Designing a minibinder against a DUF2577 domain-containing protein from Eubacteriales

Target sequence: MSRSFDESMTAAVSALMQLGRRAAQPSAFSIGEVLHSGNGTLQVSCGELVLEPEDLYLAQGLDYRWSVDDGSALKLRRGDRVVLLSLDGQDYYLICKAVKA

Starting binder, 92 residues: SMSPEEFRETLADPKRRQAYAESFAKINYGSTLLPMFLKLKQVRRARRGAKSPEEAAAQVREISAEFLPKIAEAAGMPEDMLKMFFQAFGNQ

The predicted pose of the binder on its target:
């Protein structure tokens, strides 16, 4: 397959970032923090990356589309700590929220 | 330190290209690749909006012009060799 210069640059940088993150991370698991959640917006930190819904698979039931914060444990809220799993550095599985005991 | 001919041979072989890319990415991840990636991610997000494909391509070209010389300097290689590598790896 042939790509334009711009497409090749974008694809190359994305693929190299995936390789570099894999080399830099000793574990497939990471701890992230919810930066924004609600009304269909979700941003989750993972190191220097900010993950958005296109980057994420959420554990079933976790909710960022809420419009009213009713305190439900299933709602992802700003400040929540989350466990993230990624084997390829591109797709991240948000497995659970973690609360300090 | 690799000659241009050796570099072309490396890029032509998928296994050698991948091994080179893995080493390159490990060395250059946080210093130059990450800042470039973050800028390109902003262009990707803007593409979901009203911006045209032509504007997005122009933004990618601007970002490439800004960062490829920096990456080439940090990696200790001529910029044209770096472009050859990125185009070969991005086209696979």
């Amino acid at each position: 397959m042939s790509r334009s210069f711009d497409e090749s640059m974008t694809a190359a940088v994305s693929a190299l970032m995936q390789l570099g993150r894999r080399a830099a991370q000793p574990s497939a698991f990471s701890i992230g923090e919810v930066l924004h959640s609600g009304n269909g917006t979700l941003q989750v930190s993972c190191g220097e990356l900010v993950l958005e819904p296109e980057d994420l698979y959420l554990a079933q039931g976790l909710d960022y589309r809420w419009s009213v914060d009713d305190g439900s444990a299933l709602k992802l809220r700003r400040g929540d700590r989350v466990v993230l799993l990624s084997l390829d550095g591109q797709d991240y599985y948000l497995i659970c929220k973690a609360v300090k005991a | 330190s690799m000659s241009p001919e050796e570099f072309r041979e490396t890029l032509a072989d998928p296994k050698r290209r991948q091994a080179y890319a893995e080493s390159f990415a490990k060395i250059n991840y946080g210093s130059t690749l990450l800042p470039m990636f973050l800028k390109l991610k902003q262009v990707r997000r803007a593409r979901r909006g009203a911006k045209s494909p032509e504007e997005a391509a122009a933004q990618v070209r601007e970002i490439s012009a800004e960062f490829l010389p920096k990456i080439a300097e940090a990696a200790g290689m001529p910029e044209d060799m770096l472009k050859m590598f990125f185009q070969a790896f991005g086209n696979q």

The site on the target had two main parts. A helical stretch offered the hydrophobic residues F5, M9, A12, V13, L16, M17 and L19, preceded by a loop bearing S2 and R3. Further along the chain, the strand residues L49, V50 and L51 were flanked by the acidic E48, E52, E54 and D55. All structures and binding effects described here were computed, and none was checked by experiment. Each step altered the binder and was compared with the working design, the best one up to that point.

The first step made the change F89→M in binder helix 4. The starting design had no reliable placement on the target, so the contacts of F89 were unknown. The change was predicted to strengthen binding, and it entered the working design. M89 packed against target A12, perhaps because a flexible methionine fitted this small helix residue more easily than a rigid ring.

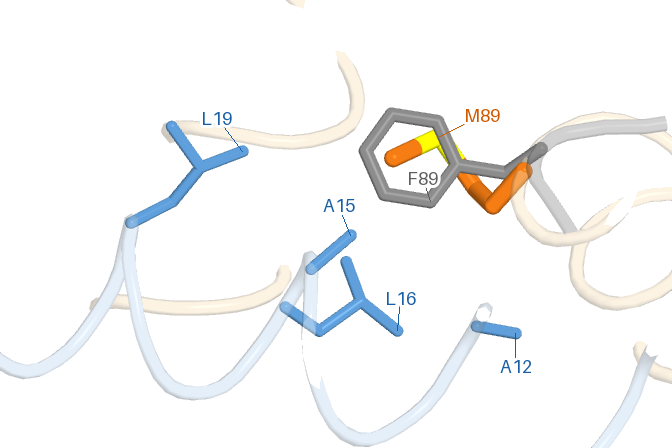
F89→M is shown near target A12, A15, L16 and L19, with the old side chain gray, the new one orange and target residues blue. Throughout, dashed lines are the polar contacts of just the one model drawn; the discussion ignores those that don't recur across predictions.

Next came N91→Q, also in helix 4. N91 hydrogen-bonded to target S8 and the backbone of target R3. Binding was predicted to weaken. Q91 kept the bond to S8 but lost the one to R3, suggesting that the longer amide was less well positioned in this pose.

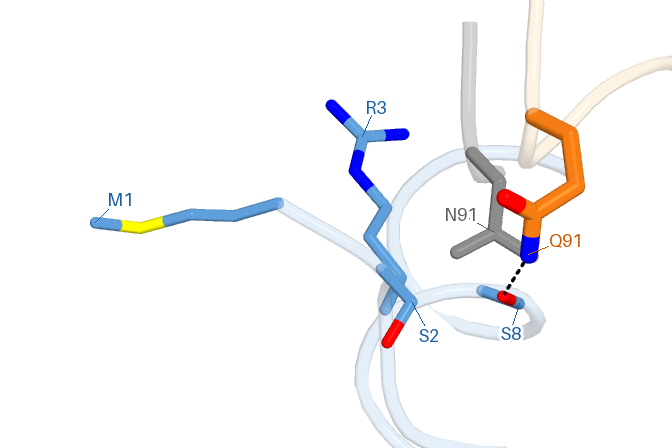
N91→Q is shown with target S2, R3 and S8.

The third step paired R45→Q in helix 2 with L68→M in helix 3. R45 formed salt bridges with target E52, E54 and D55 and a hydrogen bond to the V50 backbone, while L68 grazed target F5 and M9. The pair was predicted to weaken binding. Q45 made only a hydrogen bond to D55, and binder R44 lost its salt bridge to that residue. Binder M68 and M36 packed on target M9, but the lost charge pairing may have outweighed this.

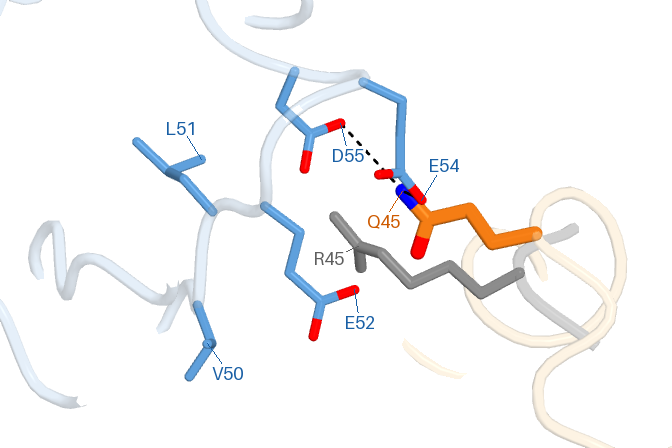
R45→Q is shown with target V50, E52, E54 and D55.

K41→Y replaced a helix 2 lysine that formed a salt bridge with target D55. Weaker binding was predicted. The tyrosine packed on target L49 and hydrogen-bonded to D55 and the V50 backbone. These new contacts apparently could not make up for a positive charge beside the acidic patch.

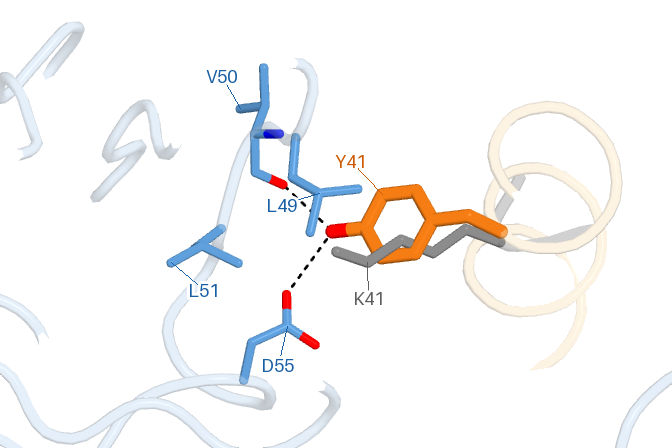
K41→Y is shown with target L49, V50 and D55.

L68→F returned to the leucine that lightly touched target F5 and M9. This was predicted to weaken binding greatly, and the binder no longer had a dependable pose. Light contact need not mean spare room, and the rigid ring may have crowded the interface or the binder's own helices.

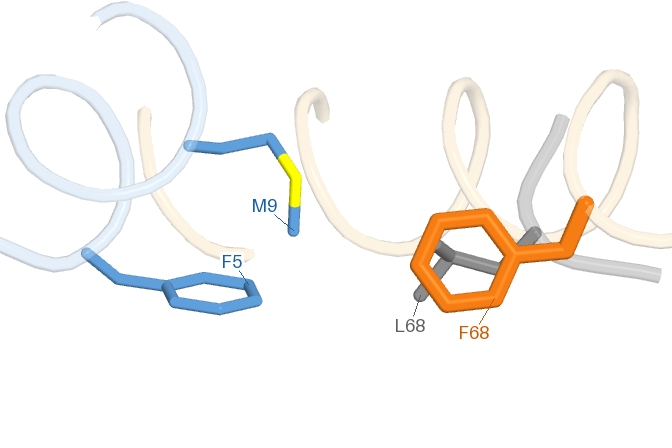
L68→F is shown with target F5 and M9.

Step six combined A25→V in helix 2 with F86→Q in helix 4. A25 lay against target L16 and L19, and F86 against target M9, A12, V13 and L16. The prediction was for much weaker binding, with no trustworthy pose. Putting a polar amide on this hydrophobic surface was a plausible cause, although the valine could also have contributed.

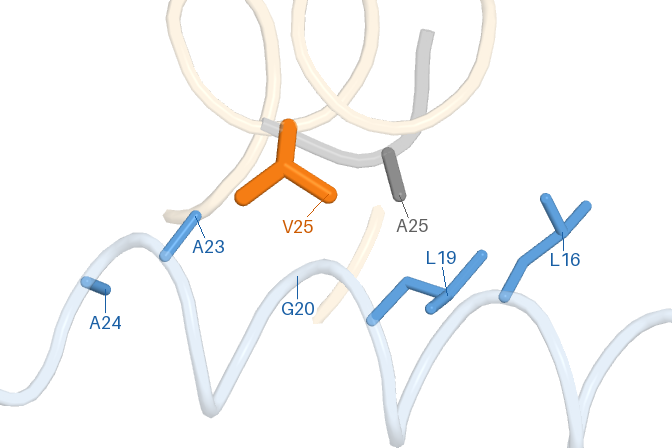
A25→V is shown near target L16 and L19, with the variant laid onto the earlier design's pose.

A21→V and Y29→W enlarged two residues of helix 2. A21 brushed target L16 and L19, while Y29 packed on target M17, G20 and R21. Together they were predicted to weaken binding sharply, and the placement became uncertain. Either larger side chain might have held the two helices apart.

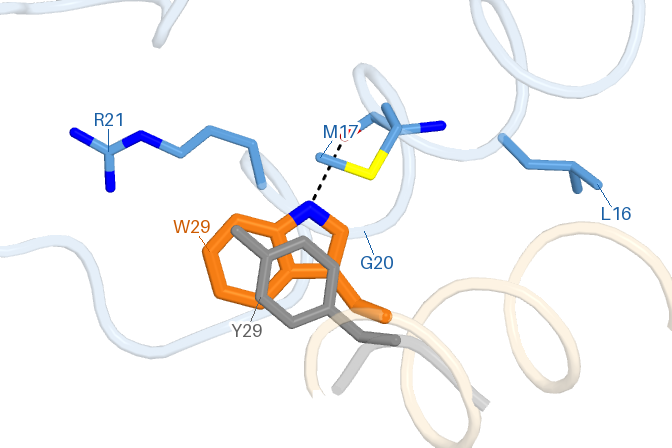
Y29→W is shown with target M17, G20 and R21.

The next step made F85→L and N91→D in helix 4, where F85 packed on target L16 and N91 bonded to target R3 and S8. Binding was predicted to weaken. L85 had no consistent target contact, and D91 only grazed S8. Binder M36 and V60 gained packing on target M9, and binder M89 on target L16, but this seemingly did not repay the losses.

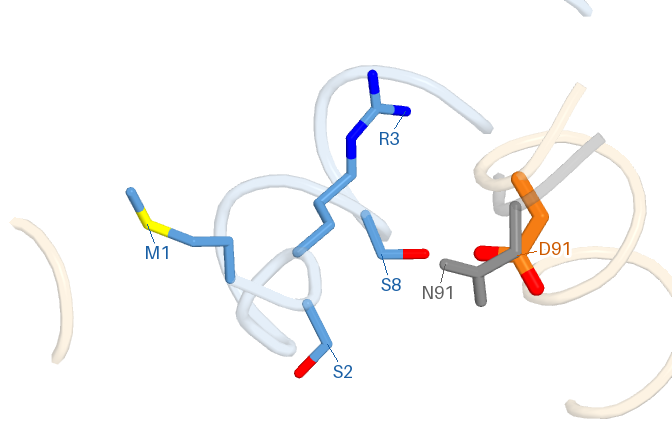
N91→D is shown with target S2, R3 and S8.

In step nine, A25→V was joined by R45→D. The alanine rested on target L16 and L19, and the arginine paired with target E52, E54 and D55. These changes were predicted to weaken binding and left no clear pose. An aspartate would probably be repelled by that acidic cluster, but its effect could not be separated from the valine's.

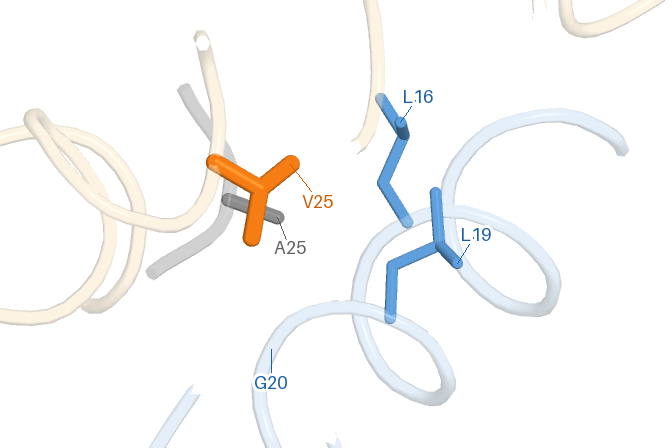
A25→V is shown with target L16, L19 and G20.

L40→Y altered a helix 2 leucine that packed on target V13. The models predicted weaker binding and could not place the binder with confidence. Tyrosine may have been too long or too polar for this spot against the target helix.

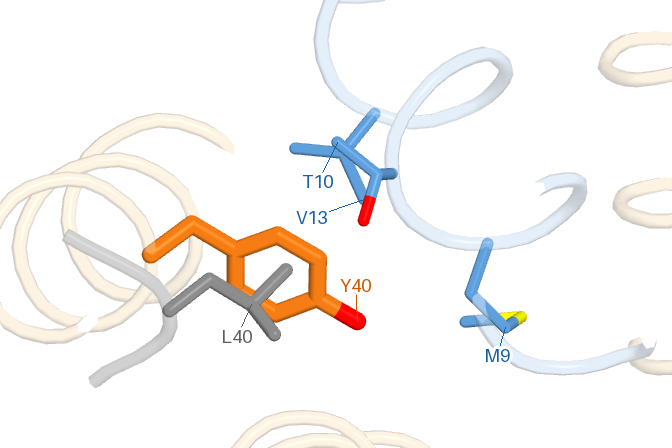
L40→Y is shown with target M9, T10 and V13.

Y29→V and R44→P were then made together. Y29 covered target M17, G20 and R21, and R44 formed a salt bridge with target D55. The combination was predicted to weaken binding, with the pose unresolved. Valine offered less packing surface, while proline removed a charge and could have distorted helix 2.

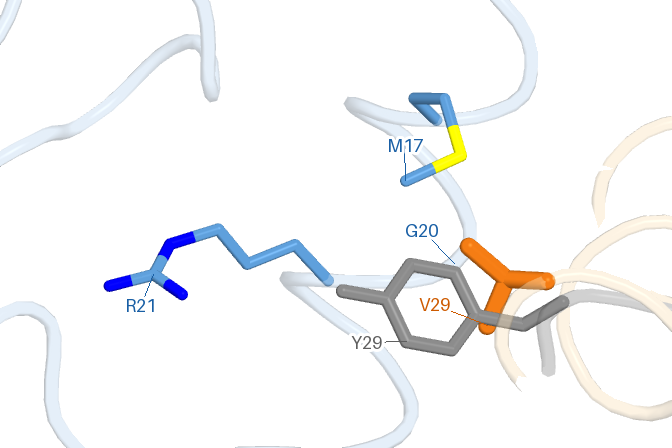
Y29→V is shown with target M17, G20 and R21.

Step twelve coupled K26→D in helix 2 with G90→F in helix 4. K26 packed on target A23, and the backbone of G90 hydrogen-bonded to target R3. Binding was predicted to weaken substantially, and no firm pose emerged. A ring in place of glycine could have obstructed the backbone's approach, though the charge reversal might also have mattered.

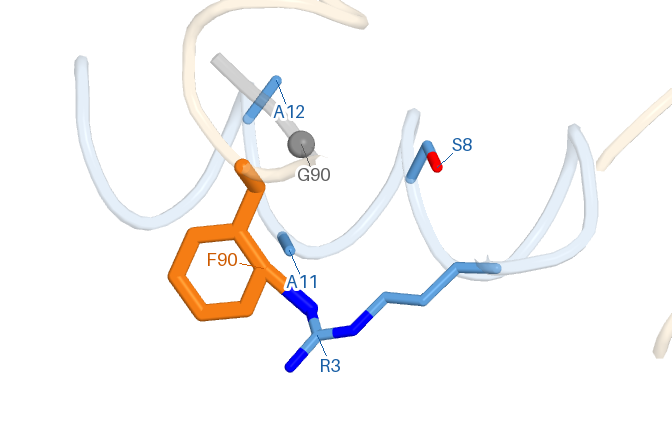
G90→F is shown with target R3, S8, A11 and A12.

L34→K in helix 2 was next combined with N91→Q. L34 packed on target M17 and E48, and N91 bonded to target R3 and S8. The pair was predicted to strengthen binding greatly, and both changes were carried forward. K34 packed on E48, while Q91 only skimmed target S2, R3 and S8.

Nearby contacts shifted too. Binder Y29 gained a hydrogen bond to target R21 and left M17, binder L33 moved from target L16 to L49, binder M36 reached L16, and binder F37 left target V13. Since N91→Q alone had been unfavorable, adding the lysine made the difference, although it was never tested without Q91. Its charge may have favored a new seating of helix 2 near E48, even though no salt bridge was modeled there.

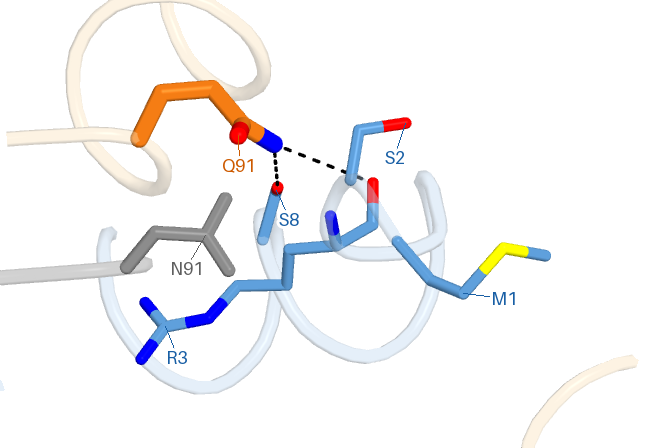
N91→Q is shown with target S2, R3 and S8.

On this new working design, F37→W was paired with the reversion Q91→N. F37 packed on target M17, L49, L51, D55 and Q90, while Q91 lightly touched target S2, R3 and S8. Much weaker binding was predicted. W37 lay on target V13, S14 and M17, away from the strand, and N91 regained its bond to S8. Binder Y29, L33 and M36 lost their recently gained contacts, and Y29, L33 and K34 returned to the target helix. The bulkier ring may have undone the new seating, but the reversion could have shared the blame.

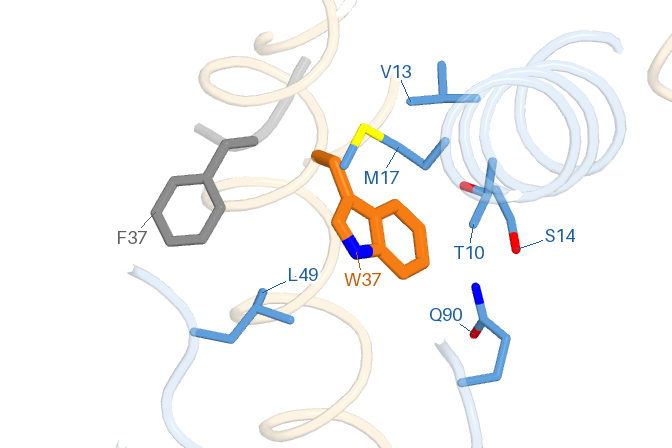
F37→W is shown near target V13, S14, M17 and L49, with the old binder laid onto the new pose.

K34→G removed the side chain that packed on target E48. This was predicted to weaken binding severely and left the pose in doubt. Glycine gave up both the contact and the charge, and may also have loosened helix 2.

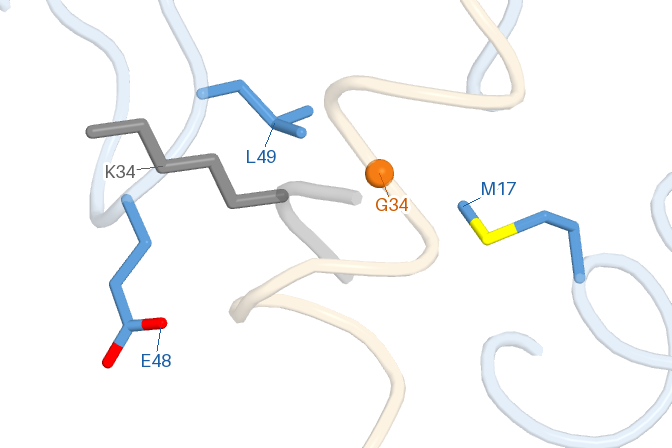
K34→G is shown with target M17, E48 and L49.

S64→I replaced a helix 3 serine that hydrogen-bonded to target D6. Binding was predicted to weaken greatly. I64 packed on target D6 and M9, and binder Y29, L33, K34 and M36 slipped back just as in step fourteen. A bulky group unable to bond to the aspartate seemed to have shifted the whole binder.

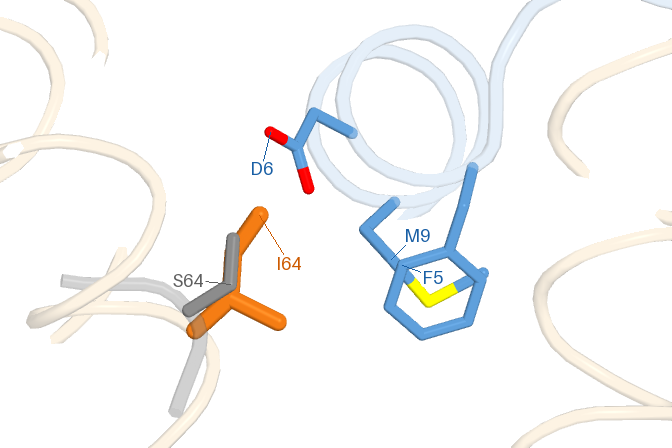
S64→I is shown near target F5, D6 and M9, with the old binder laid onto the new pose.

G90→H changed the glycine whose backbone bonded to target R3. The prediction was a large weakening of binding, without a credible pose. Here the change stood alone, and like the earlier phenylalanine it suggested that there was little room for a ring.

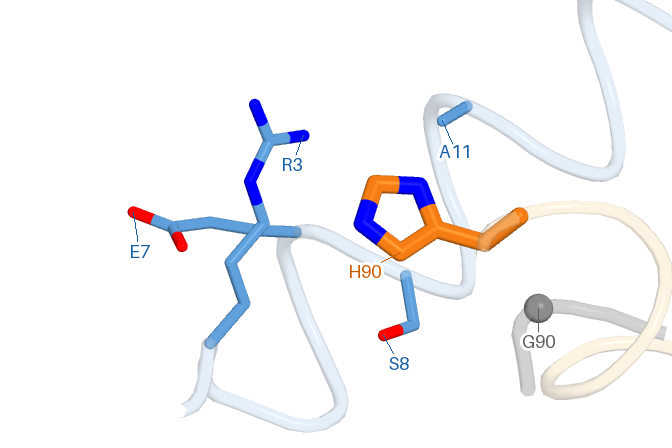
G90→H is shown with target R3, E7, S8 and A11.

R48→H altered a helix 2 arginine that made only glancing contact with target E54. It was predicted to weaken binding markedly, and the placement became unreliable. So slight a contact did not explain the result, though the loss of positive charge near the acidic patch may have played a part.

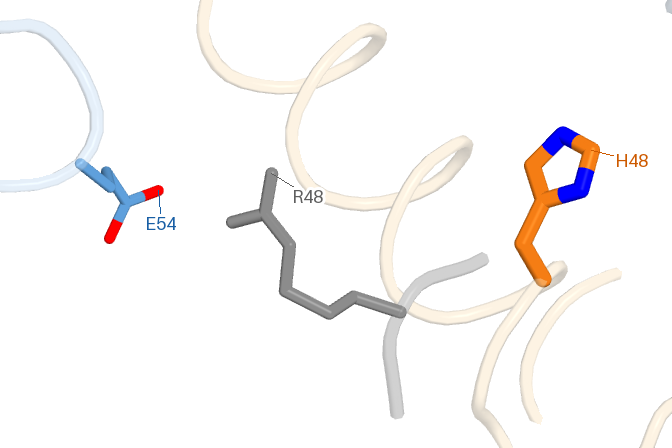
R48→H is shown near target E54, with the variant laid onto the earlier design's pose.

The best design overall came from step thirteen and carried L34→K, F89→M and N91→Q. It had a confidently modeled interface and was predicted to bind much more strongly than the start.

Final binder: SMSPEEFRETLADPKRRQAYAESFAKINYGSTLKPMFLKLKQVRRARRGAKSPEEAAAQVREISAEFLPKIAEAAGMPEDMLKMFFQAMGQQ

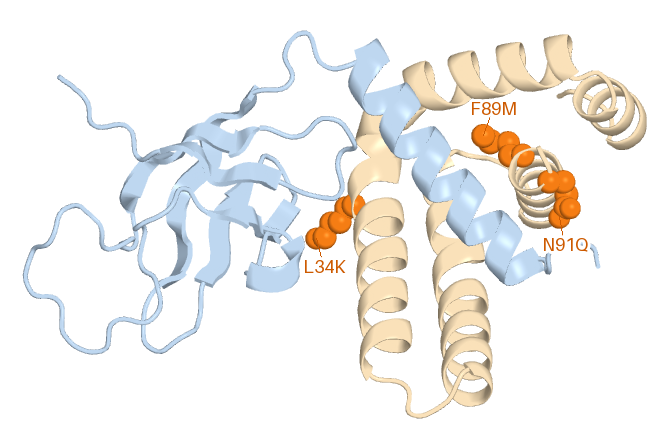
The final complex is shown with the target pale blue, the binder pale orange and the side chains that differ from the start as orange spheres.

The predictions favored a binder that covered the target helix with well-fitted hydrophobic side chains. Binder A25, M36, L40, L68, F85, F86 and M89 served this role along the face from target F5 to L19, while binder L33 and F37 reached the strand at target L49. At the edges they favored binder Y29 against target R21, a small hydrogen-bonding S64 beside target D6, and G90 with its backbone close to target R3. Facing the acidic residues they favored positive charge, with binder K34 by target E48 and binder K41, R44, R45 and R48 toward target E52, E54 and D55.

The changes to avoid, by these predictions, were removing those positive charges, stripping the side chain from position 34, and adding bulk at 40, 64, 68 or 90. Larger residues at 21, 25, 29 and 37 and a polar one at 86 also looked unfavorable, but were tried only in combination. Asparagine was preferred at 91 before K34 was introduced, and glutamine was retained only in the company of that lysine.